# Designing a nanobody against a DUF2591 domain-containing protein

Our target is a DUF2591 domain-containing protein from Pseudomonadota, and the chain we use may be just one domain of it. The site combines helices, loops and a stretch of strand, bringing together residues from both ends of that chain.

Here is the target: MKSVNTRDLVGAALDWAVAMCEGLEPTITEGRRIWIGSKRPFDPSVSWADAGPIIAREAIGIRRHAGSHLWFAMRSADMGNGQTVDWAEHTVSGGKRYGGHSYQVHKRQQRFDGHTALIAAMRCWVGTKLGPTVEVPAVLI

And here is the starting nanobody: QVQLQESGGGLVQAGGSLRLSCAASGSTSDFVLAGWYRQAPGKQREFVAISYIKFIDYAGSVKGRFTISRDNAKNTVYLQMNSLEPEDTAVYYCNVNQDGVQYWGQGTQVTVSA

Predicted structure:
Amino acid sequence: MKSVNTRDLVGAALDWAVAMCEGLEPTITEGRRIWIGSKRPFDPSVSWADAGPIIAREAIGIRRHAGSHLWFAMRSADMGNGQTVDWAEHTVSGGKRYGGHSYQVHKRQQRFDGHTALIAAMRCWVGTKLGPTVEVPAVLI
Amino acid sequence: QVQLQESGGGLVQAGGSLRLSCAASGSTSDFVLAGWYRQAPGKQREFVAISYIKFIDYAGSVKGRFTISRDNAKNTVYLQMNSLEPEDTAVYYCNVNQDGVQYWGQGTQVTVSA
Repeated sequence: MKSVNTRDLVGAALDWAVAMCEGLEPTITEGRRIWIGSKRPFDPSVSWADAGPIIAREAIGIRRHAGSHLWFAMRSADMGNGQTVDWAEHTVSGGKRYGGHSYQVHKRQQRFDGHTALIAAMRCWVGTKLGPTVEVPAVLI
Repeated sequence: QVQLQESGGGLVQAGGSLRLSCAASGSTSDFVLAGWYRQAPGKQREFVAISYIKFIDYAGSVKGRFTISRDNAKNTVYLQMNSLEPEDTAVYYCNVNQDGVQYWGQGTQVTVSA
């Protein structure tokens, strides 16, 4: 086993970590592909068929960053779990305050990024279940 | 907040057995992950055993001698250690994961005399 940052999970390592979150019994092939039993591949990091049920069940919100070409994901249950701030504190030239608004501050560990929507979403689920680091088979690294 | 209490360590002769226990208090749900690690003097902490819900693995040096198990009703994780060797001498730590948060025990000393 090897410890890996959840935010760095890709490919078969990410797929395996998702299988652990789902309580599945995966088999690792020499091609670094995850199989559930002998019946089917399981690769939610690239397969909407595998990821979609998880995304829907857990209400994972997925959004593309404007201007960064990255995706981010966060569960709807975790939206608004951050600190509520009645006023945005900021320093402005001349000492003026910009308007007073209440807004939610999301915990950073509740939001996950990825180069694809599925990578972001599956990292989000692994991060929710297993936290910021995960133990994965060394063969998948 | 979850607190872990390890027990079952001590002094044993080579070839002997010990059973380590890791009792969790303050837990409200089952653990997705439980594991055992050890640290010998002057060495880095090393992996010993890990249990996901349907996946168990061991370090090569302990495979066939050590067994991880759980009693979810008691929120307790076990390490059965058989055929102990002097090289197994270390402080043993349990680790669990609950709701994305990792918790560590204080450690229990295992000493295996020749």

We number each chain sequentially, without an antibody numbering scheme. Every structure and outcome that follows is computed, so treat each as a plausible prediction that no experiment has checked.

At the start, the nanobody's CDR2 lies against the target's Met1, Trp16, Met20 and the loop from Gly23 to Glu25. CDR1 and CDR3 meet target Leu130, CDR3 also hydrogen-bonds to target Thr133, and the framework reaches target Met1 and Glu135. Each new design is made from, and compared with, the best so far, which we call the template.

## 1. Asp57 to Ile

We begin in CDR2 with Asp57 to Ile, and the predicted effect is strongly negative. The aspartate rests against target Met1, whereas the isoleucine design cannot be placed reliably on the target. A hydrophobic residue beside methionine sounds reasonable, and the old contact does not explain why it fares so poorly. We keep the starting template.

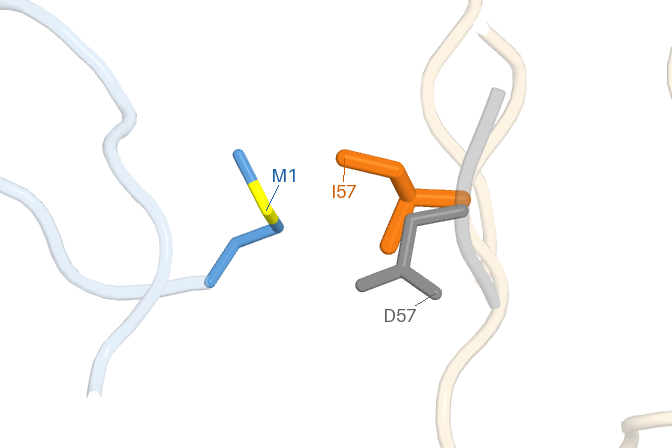
Asp57 to Ile is laid onto the template's pose beside target Met1, with the old side chain gray, the new one orange and the target's residues blue. In every panel, a dashed line is a polar contact in that particular model; some don't hold up in repeat predictions, and the text doesn't count them.

## 2. Tyr52 to Phe

Tyr52 to Phe, also in CDR2, is predicted to be damaging. The tyrosine sits against target Trp16, Met20 and Leu130 and hydrogen-bonds to the backbone of target Glu135. Phenylalanine keeps the ring but lacks the hydroxyl, and the pose becomes uncertain. We can infer that the hydroxyl helps hold the ring in place. Tyr52 stays.

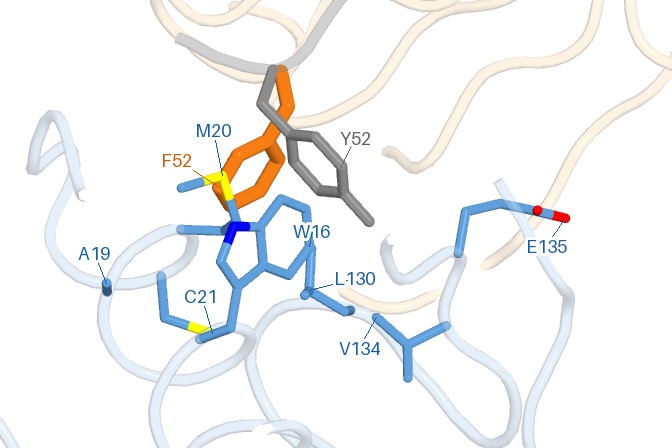
Tyr52 to Phe is overlaid on the template's pose among target Trp16, Met20, Leu130 and Glu135.

## 3. Asn97 to Trp

With Asn97 to Trp in CDR3, the modelled interaction gets much weaker. Asparagine contacts target Leu130 and hydrogen-bonds to its backbone, while tryptophan yields no dependable complex. A broad, rigid ring may be hard to fit against this stretch of backbone. The template is unchanged.

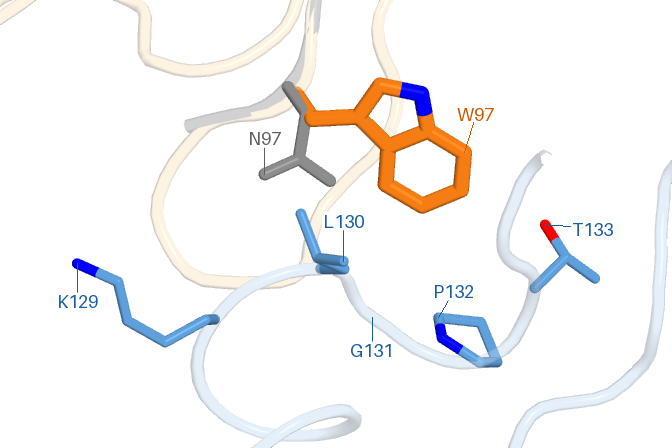
Asn97 to Trp is placed on the template's pose beside target Lys129 through Thr133.

## 4. Leu33 to Phe

In CDR1, Leu33 to Phe is predicted to be advantageous. Leucine has no consistent contact with the target, but phenylalanine reaches target Glu135, probably because its ring extends farther and offers a flat face to lean on.

The surroundings adjust too. Binder Gln102 gains a hydrogen bond to the backbone of target Leu130, while binder Ile50 loses touch with Glu135. We carry Phe33 forward in the new template.

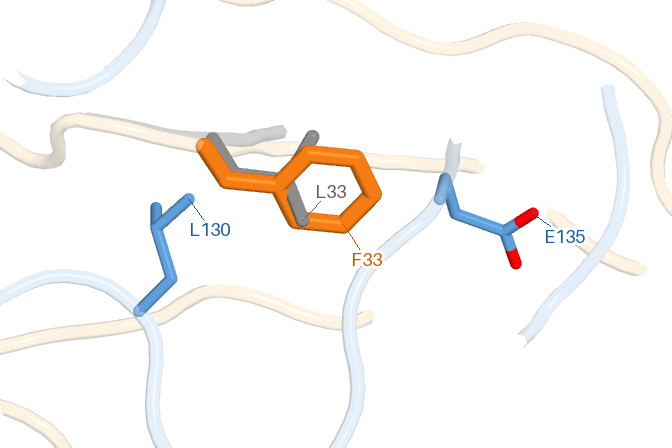
Leu33 to Phe is shown with target Leu130 and Glu135.

## 5. Asn97 to Glu

Back in CDR3, Asn97 to Glu has a strongly negative predicted effect. In this template the asparagine simply rests against target Leu130, and with glutamate we get no trustworthy pose. One possible reason is charge, since the site already carries the acidic target residue Glu135. We leave this mutation behind.

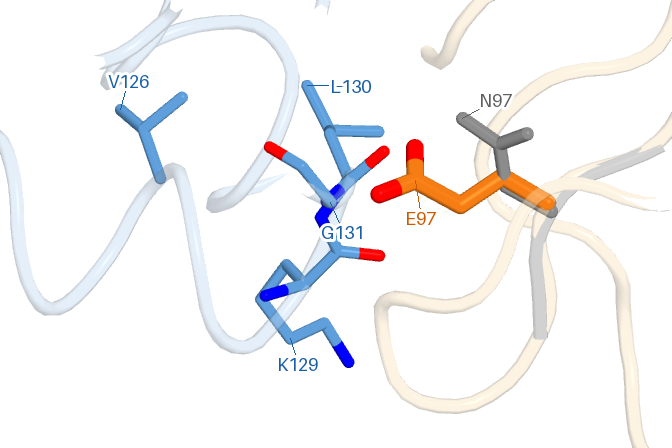
Asn97 to Glu is laid onto the template's pose near target Val126, Lys129, Leu130 and Gly131.

## 6. Tyr52 to Trp

Tyr52 to Trp is predicted to be severely damaging. Tyrosine combines contact with target Trp16, Met20 and Leu130 with a hydrogen bond to the Glu135 backbone, while the tryptophan design has no reliable placement. Its ring is larger and its hydrogen-bond donor points elsewhere, so being aromatic appears insufficient. We keep the tyrosine.

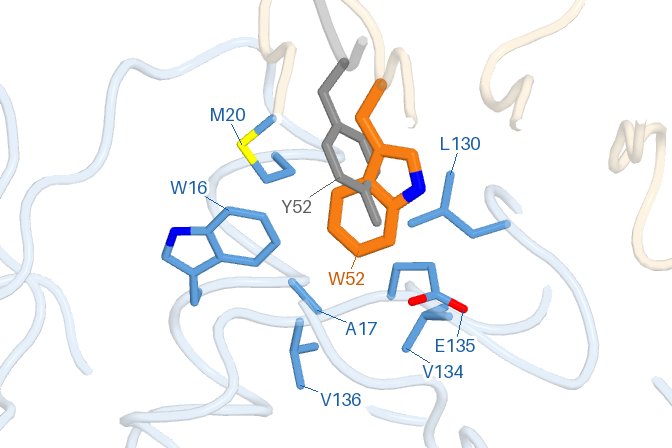
Tyr52 to Trp appears among target Trp16, Met20, Leu130 and Glu135.

## 7. Tyr52 to Arg

When we take Tyr52 to Arg, the modelled interaction again gets much weaker, and the template stands. No credible pose emerges to replace the tyrosine's contacts. Arginine might seem a natural partner for target Glu135, but notice that the tyrosine bonds to that residue's backbone and otherwise has hydrophobic neighbours. Together, the mutations here suggest a need for both tyrosine's ring and its hydroxyl.

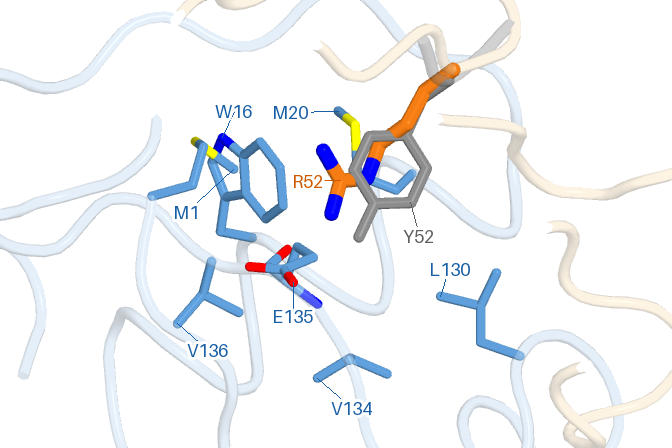
Tyr52 to Arg is overlaid on the template's pose with target Trp16, Met20, Leu130 and Glu135.

## 8. Gly100 to Tyr

For Gly100 to Tyr in CDR3, the predicted effect is positive. Glycine offers only a backbone-to-backbone hydrogen bond with target Thr128. Tyrosine keeps that, adds a similar bond with target Gly127, and settles against the target's Asp78, Gln109, Gln110, Phe112, Gly127 and Thr128. It also makes new hydrogen bonds to Asp78 and Thr128. A ring with a polar tip seems well suited to this largely polar patch.

Elsewhere, binder Val32 reaches target Lys129, binder Ile50 regains target Glu135, and binder Asp99 pairs its backbone with that of Thr128. Binder Gln102 loses its bonds to the backbones of target Leu130 and Thr133. The template now carries Phe33 and Tyr100.

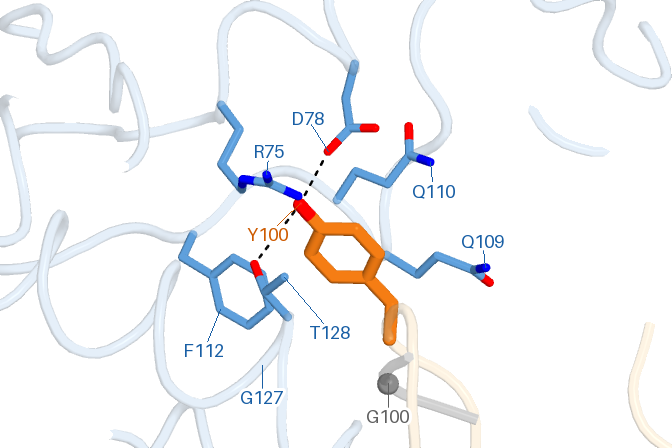
Gly100 to Tyr is shown with target Asp78, Gln109, Gln110, Phe112, Gly127 and Thr128.

## 9. Asn97 to Glu

On this updated template, Asn97 to Glu is once more predicted to be highly damaging. The asparagine here touches target Leu130 and hydrogen-bonds to its backbone, and glutamate again leaves the pose unresolved. Seeing this with and without binder Tyr100 suggests a local mismatch that contacts elsewhere cannot offset. We discard the mutation.

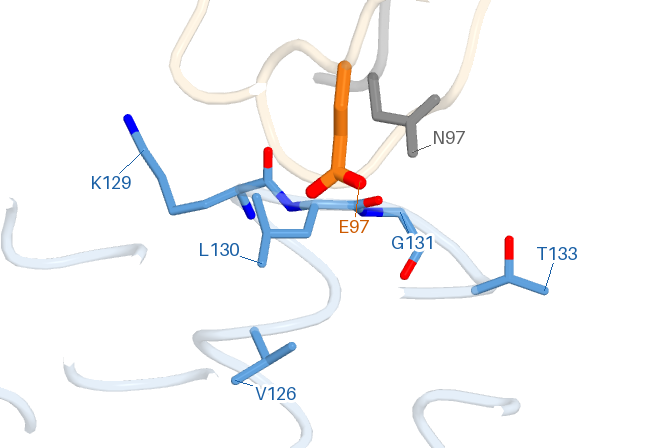
Asn97 to Glu is placed on the template's pose near target Lys129, Leu130, Gly131 and Thr133.

## 10. Tyr100 to His

Tyr100 to His makes the modelled interaction weaker. Histidine still hydrogen-bonds to target Asp78 and lies against target Gln110, Gly127 and Thr128. However, it loses the packing with Asp78, Gln109 and Phe112, along with the hydrogen bonds to Gly127 and Thr128. The smaller ring apparently fills only part of the patch, so Tyr100 remains.

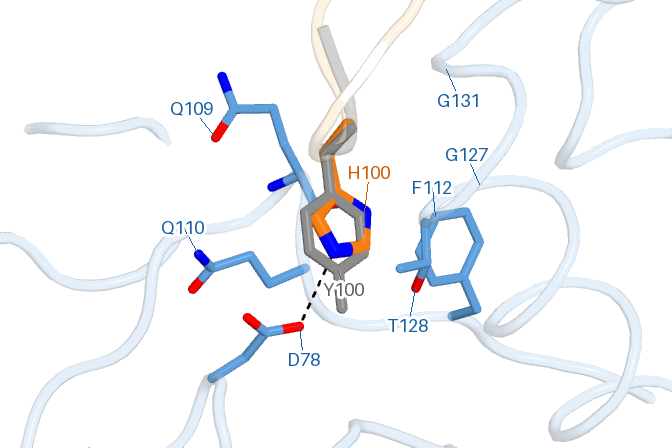
Tyr100 to His appears beside target Asp78, Gln109, Gln110, Phe112 and Thr128.

## 11. Val101 to Thr

Next door in CDR3, Val101 to Thr is predicted to be tolerated, with little change either way. Both residues only graze target Gln109, Gly131 and Pro132. Exchanging a methyl for a hydroxyl probably matters little where contact is so light. The template keeps valine.

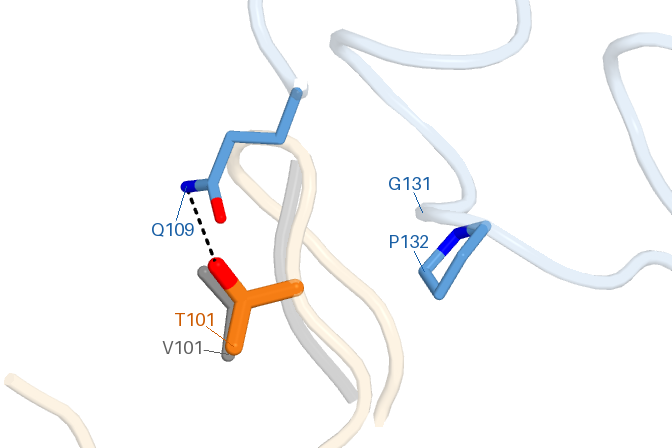
Val101 to Thr is shown near target Gln109, Gly131 and Pro132.

## 12. Tyr100 to Met

The predicted effect of Tyr100 to Met is strongly negative. Of the tyrosine's contacts, methionine retains only the packing against target Gln110 and Thr128 and the backbone bond with Thr128. Binder Gln102 recovers a bond to the backbone of target Thr133, which does not make up the loss.

Compare histidine, which keeps a ring and a hydrogen bond to target Asp78, and costs less. Either feature or both may matter, and we hold on to tyrosine.

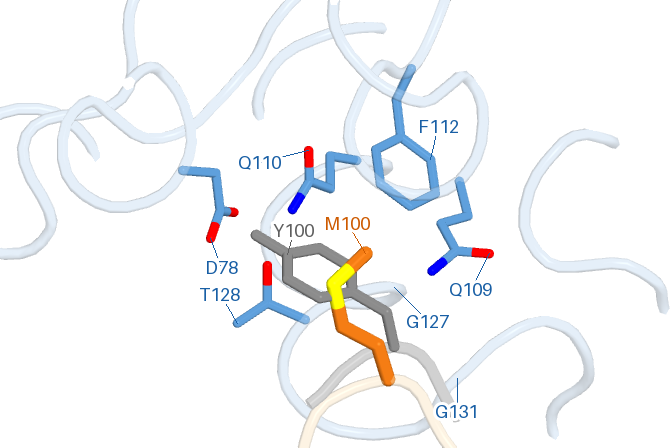
Tyr100 to Met is drawn with target Asp78, Gln110, Phe112, Gly127 and Thr128.

## 13. Ile50 to Met

Returning to CDR2, Ile50 to Met leaves the modelled interaction far weaker. Isoleucine contacts target Met1 and Glu135, while the methionine design has no well-defined pose. Both side chains are hydrophobic, so the compact, branched shape of isoleucine may be what counts. Ile50 stays.

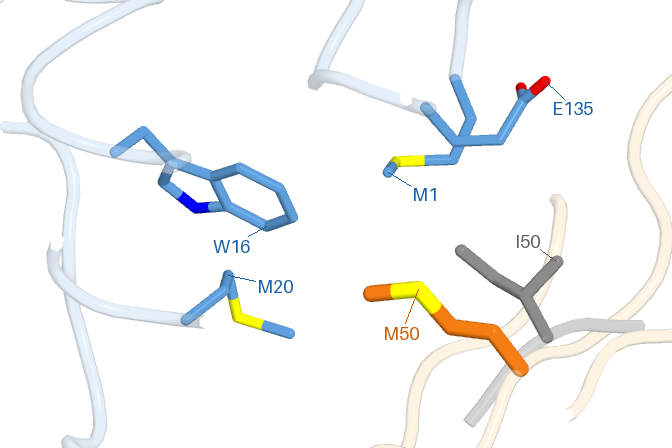
Ile50 to Met appears with target Met1, Trp16, Met20 and Glu135.

## 14. Asn97 to Arg

Asn97 to Arg in CDR3 is predicted to be advantageous. Arginine keeps the contact with target Leu130, trades the hydrogen bond to that residue's backbone for one to the backbone of target Thr133, and forms a salt bridge with target Glu135. Its flexible reach and positive charge plausibly explain why it suits a position where rigid tryptophan and acidic glutamate do not.

Meanwhile, binder Val32 gains contact with target Cys21, binder Tyr52 now leans on Glu135, and binder Gln102 bonds to the Leu130 backbone again. Binder Tyr100 gives up its backbone bond with target Gly127. Arg97 joins Phe33 and Tyr100 in the template.

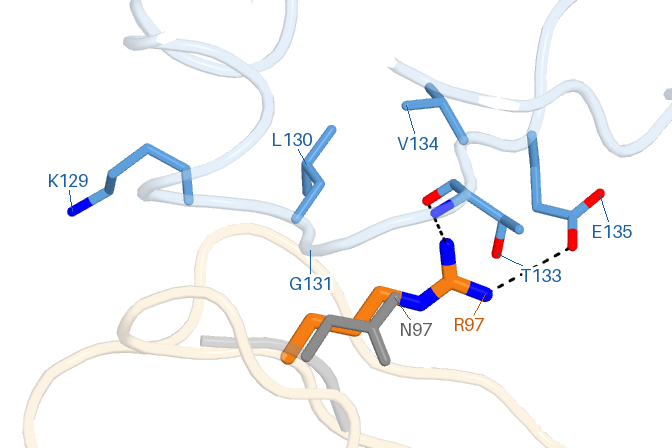
Asn97 to Arg is shown with target Leu130, Thr133, Val134 and Glu135.

## 15. Val101 to Asn

With Val101 to Asn, the predicted effect is roughly neutral. Valine brushes target Gly131, and asparagine makes similarly faint contact with target Gln109, Leu130 and Gly131. Binder Tyr100 regains its backbone bond with target Gly127, without a clear benefit. Position 101 again looks peripheral, and we retain valine.

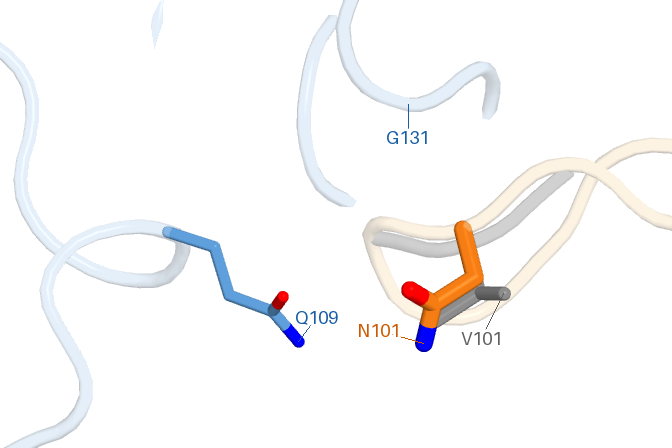
Val101 to Asn is drawn beside target Gln109 and Gly131.

## 16. Ile50 to Lys

Ile50 to Lys in CDR2 is predicted to be very damaging. Isoleucine lies against target Met1 and Glu135, and with lysine the complex cannot be modelled with confidence. So a positive charge near Glu135 is no guarantee of improvement. As with methionine, a long, unbranched chain may fit poorly here, and burying a charge could add to the cost. The template is unchanged.

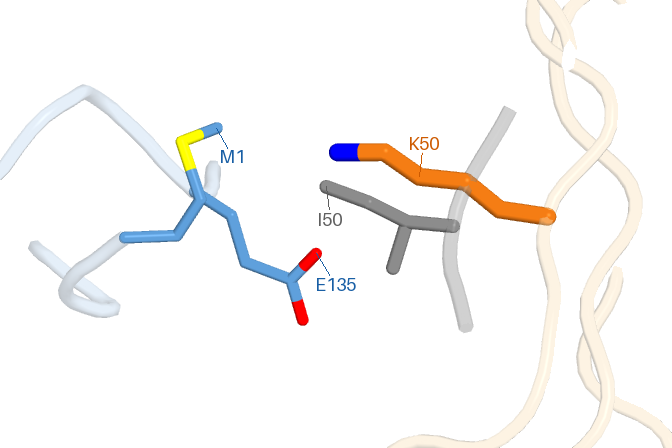
Ile50 to Lys is shown with target Met1 and Glu135.

## 17. Phe55 to Met

After Phe55 to Met, also in CDR2, the modelled interaction stays about the same. Phenylalanine covers target Met1, Trp16 and Met20, and methionine keeps Met1 and Trp16. A flexible hydrophobic chain seems able to stand in for the ring, but with no clear gain we keep Phe55.

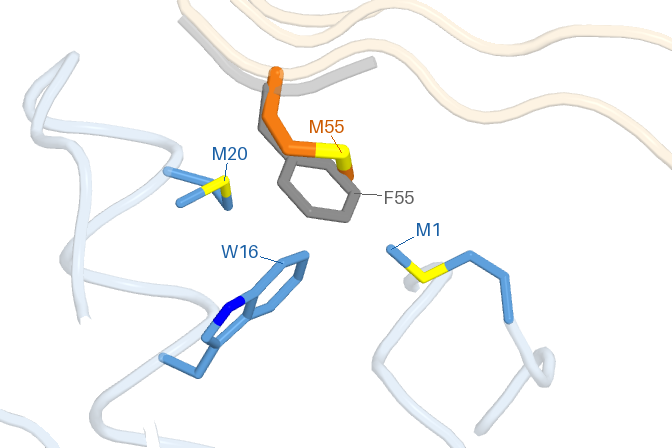
Phe55 to Met appears against target Met1, Trp16 and Met20.

## What this target wants from a binder

The best design overall combines Leu33 to Phe, Gly100 to Tyr and Asn97 to Arg. Its modelled interaction is much stronger than that of the starting nanobody, and its interface is predicted with confidence.

Here is its sequence: QVQLQESGGGLVQAGGSLRLSCAASGSTSDFVFAGWYRQAPGKQREFVAISYIKFIDYAGSVKGRFTISRDNAKNTVYLQMNSLEPEDTAVYYCNVRQDYVQYWGQGTQVTVSA

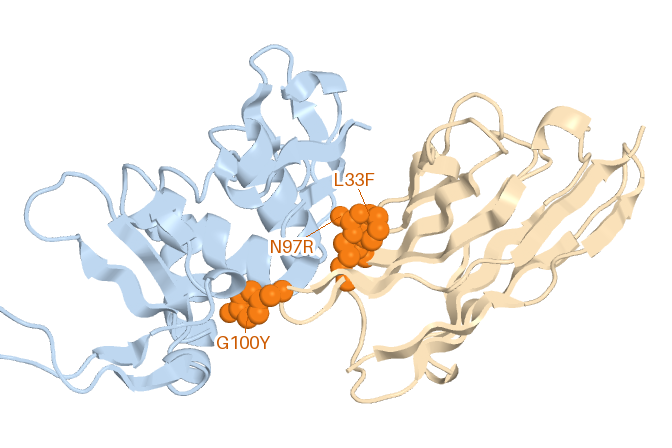
The whole final complex shows the target in pale blue and the binder in pale orange, with the mutated side chains Phe33, Arg97 and Tyr100 as orange spheres.

The predictions favor a binder that gathers around target Leu130 and Glu135. At binder position 52 they favor tyrosine, with its ring against target Trp16, Met20 and Leu130 and a hydrogen bond to the Glu135 backbone. At 97 they favor arginine, which reaches the charge of Glu135, and at 33 a phenylalanine that touches both Leu130 and Glu135. At 100 they favor another tyrosine, which spreads across the target patch around Gln110 and Phe112 and hydrogen-bonds to Asp78 and Thr128.

Beside target Met1, the predictions favor keeping the binder's branched Ile50 and its Asp57. There is more freedom at binder position 55, which accepts methionine, and at 101, which accepts small polar residues.

What they advise against in the binder is glutamate or tryptophan at 97, methionine or lysine at 50, isoleucine at 57, and replacements for Tyr52 or Tyr100 that supply only part of tyrosine's chemistry.